# Minibinder designs against Prevotella RNA polymerase subunit sigma-70

Target, RNA polymerase subunit sigma-70 from Prevotella (possibly a single domain): MNREEFEHTFRSLYPQLVSYVRTMIANEDECHDIVGMAFEGVWKNLGKIDPASAKNYLYSSVNHLAINVLRKQQYHRQYIDHYKHMASEAVTDDTLREHEERLSAAMKVVDTLKEPTRTILVRCYIDGKQYKEVAEEMGVSISMIKKHIGKALKMLADFRQKMLKT

Starting binder: QKWSKPFMNAYLNGLAGQALAYLINPEAYSEEFRKDLKEMTEEALEAAEESEEDDEENEDNKELLEDILEVLD

The two are predicted to dock like this:
């Protein structure tokens, strides 16, 4: 990839990468830092990355970086609580409303699940807890956590497929 | 590449969470998002299949990764 191709890639992908990272990271400055680091990686490797591969490289890079940020924070919920405290000052109404709408939709679908699957999903993906923490809290193995998540994915996919037929 | 257990668990947690978010509200995500999530899931599955550790945790990882891939198809 040359410099002109990099600038085109940056302009075309930067906004959607930031939107993608917002689904995982509540702090706006951290979202931009993560996306910036991914593009820095592309810049340092221009000779090895062509324009057709750049998107896959960028999404893989931001996913790895976001997972590392989440791991270092220990608790996604602590981060969400901090973000909510700042929301009246730093976050646009559209950004906050979009996040709340996703949480509301997730809760509605999750409420149709049977226990313990429902509690596992809420603690992992709404409360932002790691598998080990949820396993300890519920007195089950990490293996059981992963099996229930897989079951939930299949059930939600089937539910979604039925809704699309209407 | 050899992935540590803590990294694989965090990566898998992220992938499963994104797959769930996509299923619940696919209109919030592009077709490119779905394809990229699929490719990231395939990368993690390849890493799990290449692991020299053939234990219960690695088998659980493979099963969940395969479930994610089926959902993204």

All structures and binding effects here were computed rather than measured, so experiments could show otherwise.

Design 1. Variant A19→L showed a loss in predicted affinity relative to the starting binder, which served as the template (the best design so far). In the binder's first helix, A19 had only grazed target L153, whereas leucine packed against it. The binder shifted, however, and its L12 and L20 lost their packing on target K146 and L153, respectively. Binder Y11 moved from target I67 to Y79, and binder M40 and V71 picked up target H82 and K154. The larger side chain may have displaced useful neighbors in making its own contact. The swap was dropped.

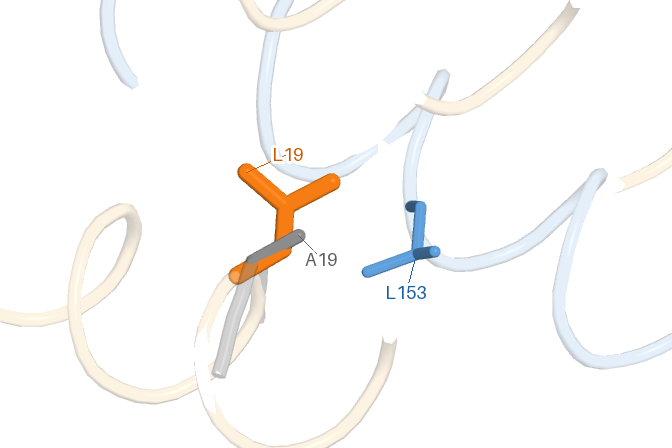
A19→L beside target L153, with the old side chain in gray, the new one in orange and the target in blue. Each close-up shows one of several predicted models, with close polar atoms joined by dashes; the text goes by what most predictions agree on, which may be fewer bonds.

Design 2. With F33→L + D60→Q + L64→F + E70→D, the binder was predicted to hold the target about as firmly as the template did. In the binder's third helix, Q60 kept the aspartate's hydrogen bond to target S143 and also reached that residue's backbone and target K146. Binder F64 lay on target K146 and I149, as leucine had, and extended to G150. Positions 33 and 70 had no lasting target contact before or after. As the pose moved, binder L23 gained target R160, while binder Y11 and L12 lost target I67 and K146. Gains and losses may have offset each other, and none of the swaps was kept.

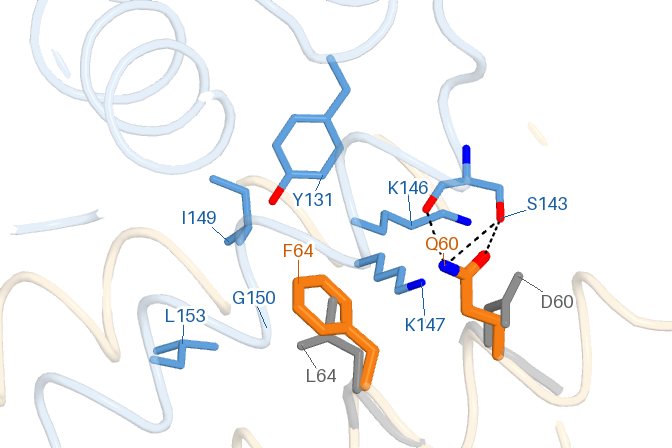
L64→F and D60→Q near target S143, K146, I149 and G150.

Design 3. The L23→Y variant, set against the template, was a far weaker binder in the prediction. Binder L23, late in the first helix, had rested on target L153, L156 and A157, a nonpolar patch well suited to leucine. With tyrosine, the complex could not be modelled reliably, so there were no new contacts to interpret. One possibility is that the ring with its polar hydroxyl could not be accommodated in this setting. Leucine stayed.

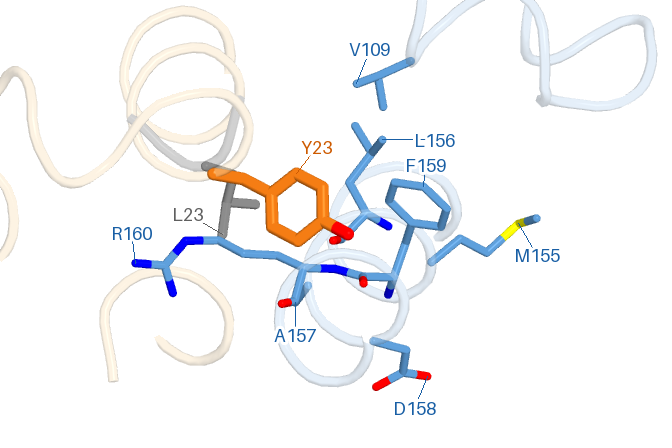
L23→Y laid onto the template's pose, near target L156, A157 and R160.

Design 4. The swap L23→D brought a decline in predicted binding. Aspartate still touched target L156 and A157 but no longer packed on L153. It formed a hydrogen bond to the backbone of target A157 and a salt bridge with target R160, which also bonded to the binder's backbone at this position. These polar links apparently did not repay the loss of nonpolar packing and the cost of drawing a charge out of water. The template was unchanged.

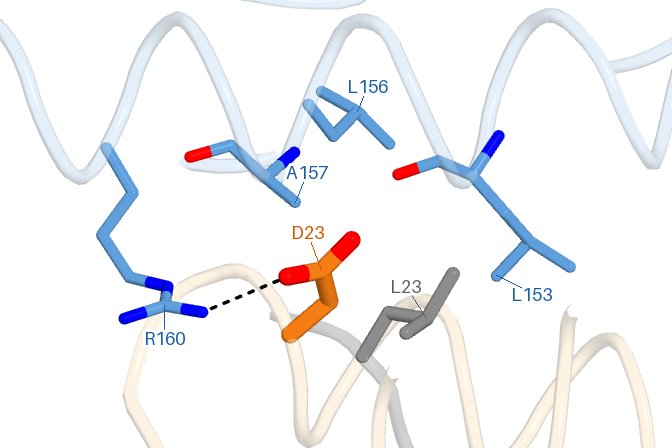
L23→D with target L153, L156, A157 and R160.

Design 5. Variant E39→K gave a gain in predicted affinity. Position 39 lay in the binder's second helix, and neither glutamate nor lysine made a persistent contact with the target. The pose shifted, but the contacts did not explain the result. Reversing a charge on this acidic binder might have acted indirectly, through its overall electrostatics or the arrangement of its helices. This design became the template.

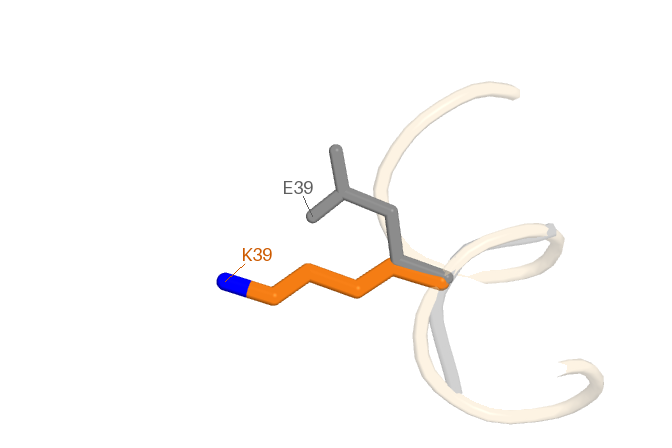
E39→K, with no target residue near enough to be drawn.

Design 6. With Y11→E, the binder held the target about as firmly in the model. On the current template, Y11 in the first helix had no regular partner on the target, and glutamate found none either. A change of pose brought binder L20 onto target L121 and took binder I24 off target A105. The aromatic ring seemed dispensable, but replacing it offered no advantage, and the swap was not adopted.

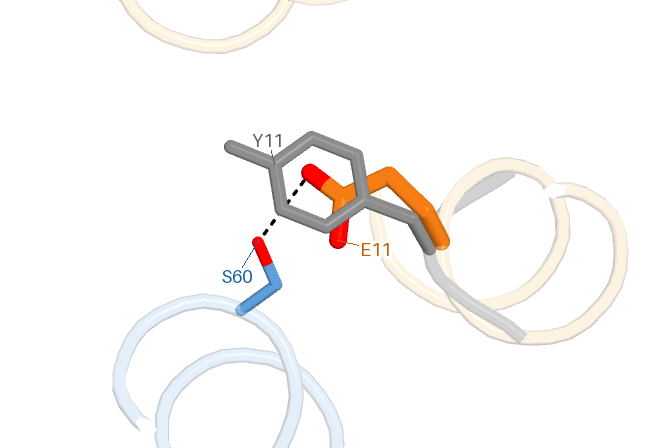
Y11→E with target S60.

Design 7. The G14→M variant was predicted to be roughly equivalent to the template. Glycine, in the binder's first helix, had made no stable target contact, while methionine reached target Y79. The binder also moved, forming hydrogen bonds from its N13 to the backbone of target K129 and from its A28 backbone to target R102. Methionine generally suits both helices and aromatic neighbors, but the extra packing seemed to count for little here. Glycine was retained.

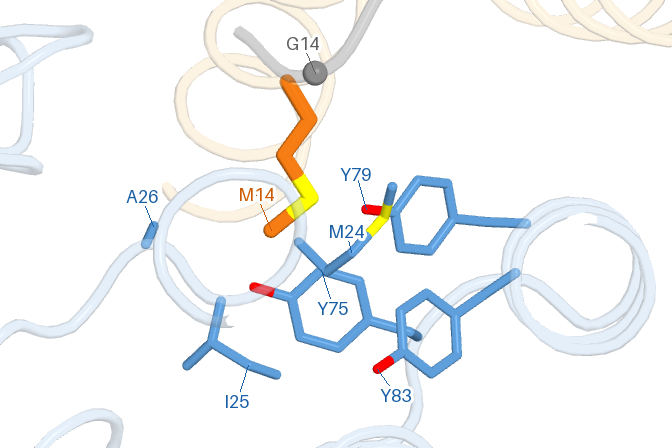
G14→M near target M24, Y75, Y79 and Y83.

Design 8. The combination Q1→S + Y11→E + L20→A + Y29→D led to an improvement in predicted binding. Binder position 1 stayed clear of the target, and E11 only brushed target N56. In the first helix, A20 gave up leucine's packing on target Y125 and L153, leaving light contact with L153 and L156. In the second helix, Y29 had packed against and hydrogen-bonded to target R102, whereas D29 formed salt bridges with target R102 and R160. In the altered pose, binder A19 settled on target L153, binder Y22 hydrogen-bonded to target R160, and binder N13 bonded to the backbone of target K129. Binder I24 and P26 lost target A105 and R160. Pairing an acid with the arginines may have helped, as may a closer fit of the first helix, but no single swap could be credited, and Y11→E alone had been neutral. All four were carried into the new template.

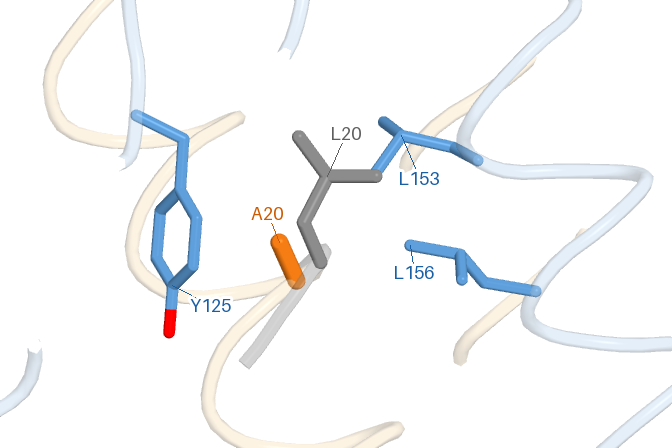
L20→A with target Y125, L153 and L156.

Design 9. Variant F33→L left predicted affinity essentially unchanged. On this template, F33 in the binder's second helix had lain against target T23 and M24. After a shift in pose, leucine lay against target H82 instead. Either hydrophobic side chain could evidently find a surface nearby, which suggested that the position did not depend on one precise fit. Phenylalanine remained.

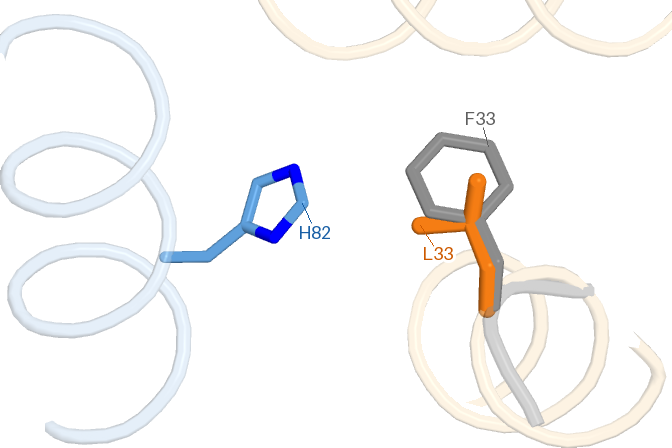
F33→L beside target H82.

Design 10. With N13→R, the binder was predicted to hold the target more firmly. N13, in the first helix, had hydrogen-bonded to the backbone of target K129 and packed on target Y131, to which its own backbone also bonded. Arginine kept the K129 bond, added one to the backbone of target C124, and packed on both Y125 and Y131. The binder's backbone bond switched to target Y125. Arginine plausibly suited this site because its long stem can lie along aromatic rings while its tip donates hydrogen bonds to backbone carbonyls where a helix ends in a loop. The gain came even though binder N9 and E57 lost their polar links to target K146 as the pose moved. This design became the template.

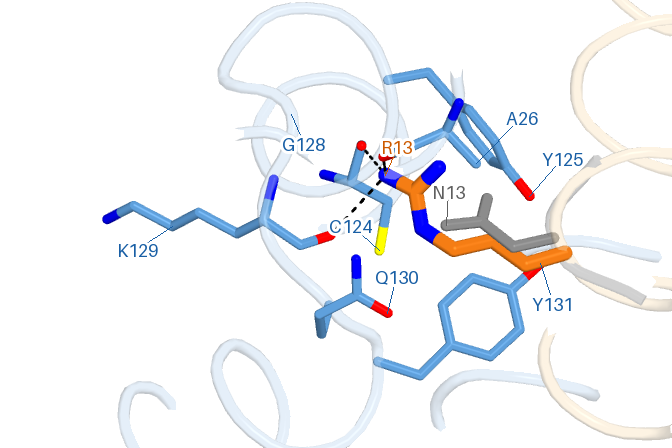
N13→R with target C124, Y125, K129 and Y131.

Design 11. The A20→I variant bound about as well as the template in the prediction. Alanine had only skimmed target L153 and L156, while isoleucine packed on target L121, Y125 and L156. The binder shifted, and its A19 and V71 came away from target L153 and K154. Filling this space apparently traded one set of contacts for another, so the template kept alanine.

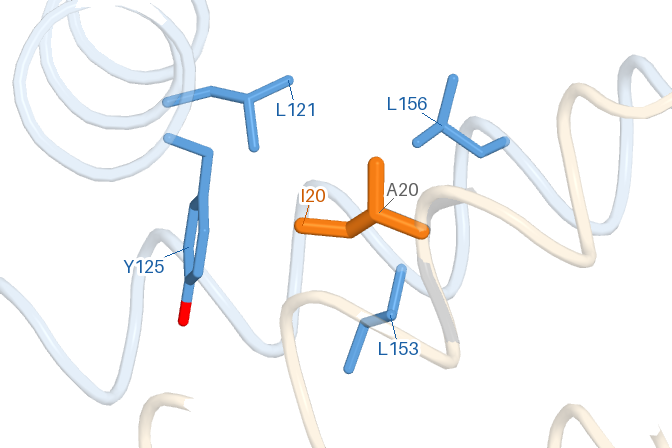
A20→I among target L121, Y125, L153 and L156.

Design 12. The swap L23→F made no appreciable difference to predicted binding. Phenylalanine kept the packing on target L156 and A157 and exchanged L153 for R160. With the accompanying movement, binder I24 reached target V110 and binder P26 reached target R102. A ring could therefore fit here, so size alone was unlikely to explain the tyrosine result in design 3. The hydroxyl may have mattered, although the template had also changed in between, including at nearby position 20. The swap was not kept.

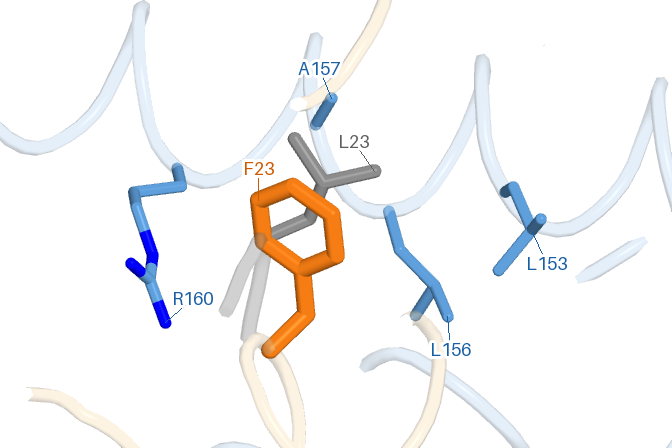
L23→F with target L153, L156, A157 and R160.

Design 13. Variant D67→E produced no real change in predicted affinity. In the binder's third helix, both acids packed on target G150 and K154 and formed a salt bridge with K154. The pose adjusted, and the flexible lysine could presumably meet either length of side chain. Aspartate stayed in the template.

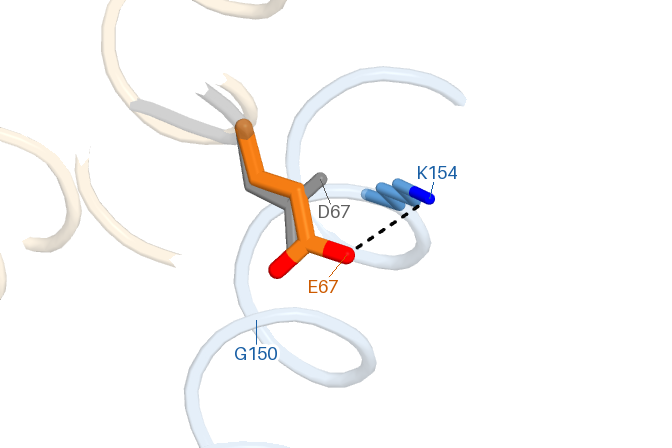
D67→E with target G150 and K154.

Design 14. With G14→V + A16→V + Y22→E + L23→D, the binder was predicted to hold the target far less firmly. No trustworthy pose emerged. All four positions lay in the binder's first helix, where G14 had been free of the target and A16 had sat lightly against target Y125, Y131, I149 and L153. Binder Y22 had packed on and hydrogen-bonded to target R160, and L23 had covered the nonpolar patch. L23→D had been unfavorable by itself on an earlier template and probably contributed. Valine might also have crowded position 16, but the swaps could not be separated, and all were discarded.

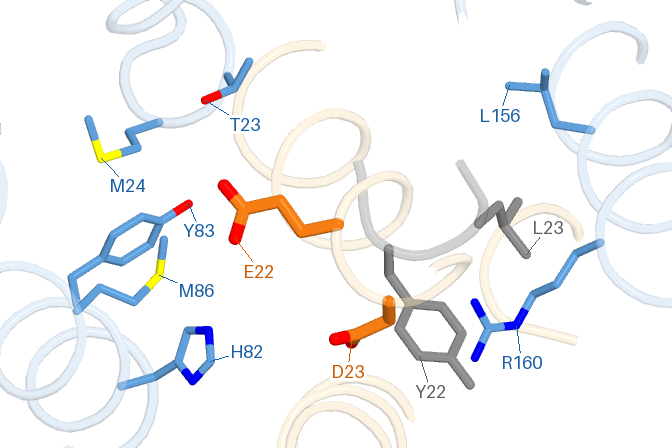
L23→D and Y22→E laid onto the template's pose, near target H82, Y83, L156 and R160.

Design 15. The D36→E variant was an essentially equivalent binder in the model. Aspartate, in the binder's second helix, had been in marginal contact with target H82, and the longer glutamate packed on target Y79. In the shifted pose, the backbone of binder N25 bonded to target R160 and binder F33 met target Y83. As in design 7, reaching Y79 brought no evident benefit, and the swap was left out.

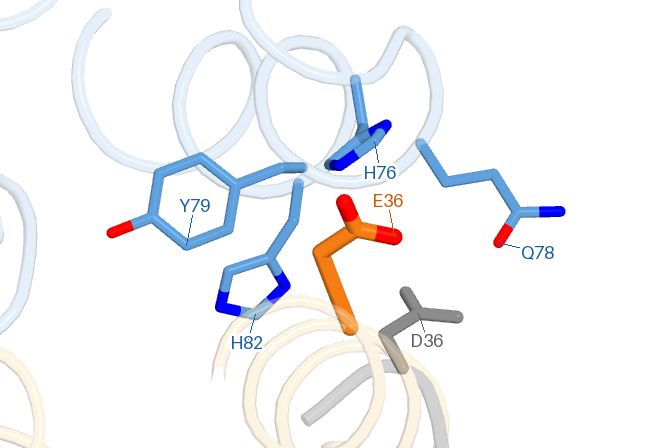
D36→E near target H76, Q78, Y79 and H82.

Design 16. The swap D67→S left predicted binding about the same. Serine lost the salt bridge with target K154 and made only slight contact with it and G150. As the binder moved, its D60 formed a salt bridge with target K147. That pairing may have compensated, or the K154 bridge may have been worth little to begin with. The template was again retained.

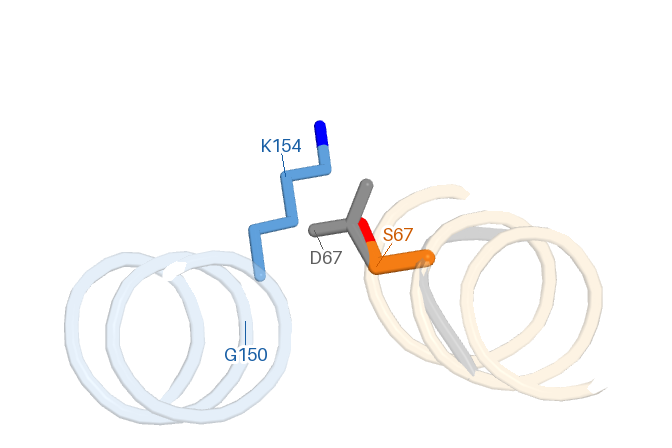
D67→S with target G150 and K154.

The best design overall was design 10, which carried Q1→S + Y11→E + N13→R + L20→A + Y29→D + E39→K. It was predicted to bind far better than the starting binder, with a confidently modelled interface.

Final binder: SKWSKPFMNAELRGLAGQAAAYLINPEADSEEFRKDLKKMTEEALEAAEESEEDDEENEDNKELLEDILEVLD

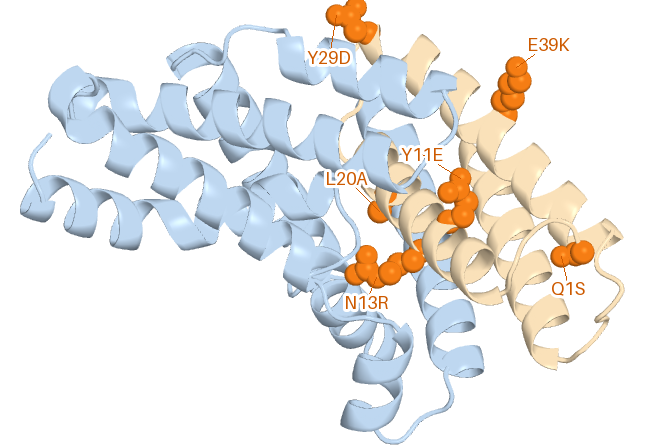
The final complex, with the target in pale blue, the binder in pale orange and the side chains that differ from the start as orange spheres.

Taken together, the predictions favored a binder whose first and third helices covered the target's nonpolar surface around I149, L153, L156 and A157, using binder A19, L23, I24, L64 and V71. Position 23 called for a nonpolar side chain, either leucine or phenylalanine. Position 19 did better with alanine than leucine, and alanine sufficed at 20. Arginine was favored over asparagine at 13, where it lay against target Y125 and Y131 and bonded to the backbone of C124 and K129.

Polar and acidic binder residues met the surrounding, largely basic surface. Binder Y22 paired with target R160, E27 with R102, D60 with S143, N61 with K146, E63 with K147 and D67 with K154. Of these, position 67 accepted either acid or serine. Binder D29 arrived as part of a favorable combination, but its salt bridges were not among the final contacts, and lysine was favored at 39 without touching the target.

The predictions argued against aspartate or tyrosine at binder position 23, against leucine at 19, and against the combined first-helix swaps of design 14. They gave little reason to enlarge side chains just to add contacts, since doing so at 14, 20 and 36 left predicted binding where it was.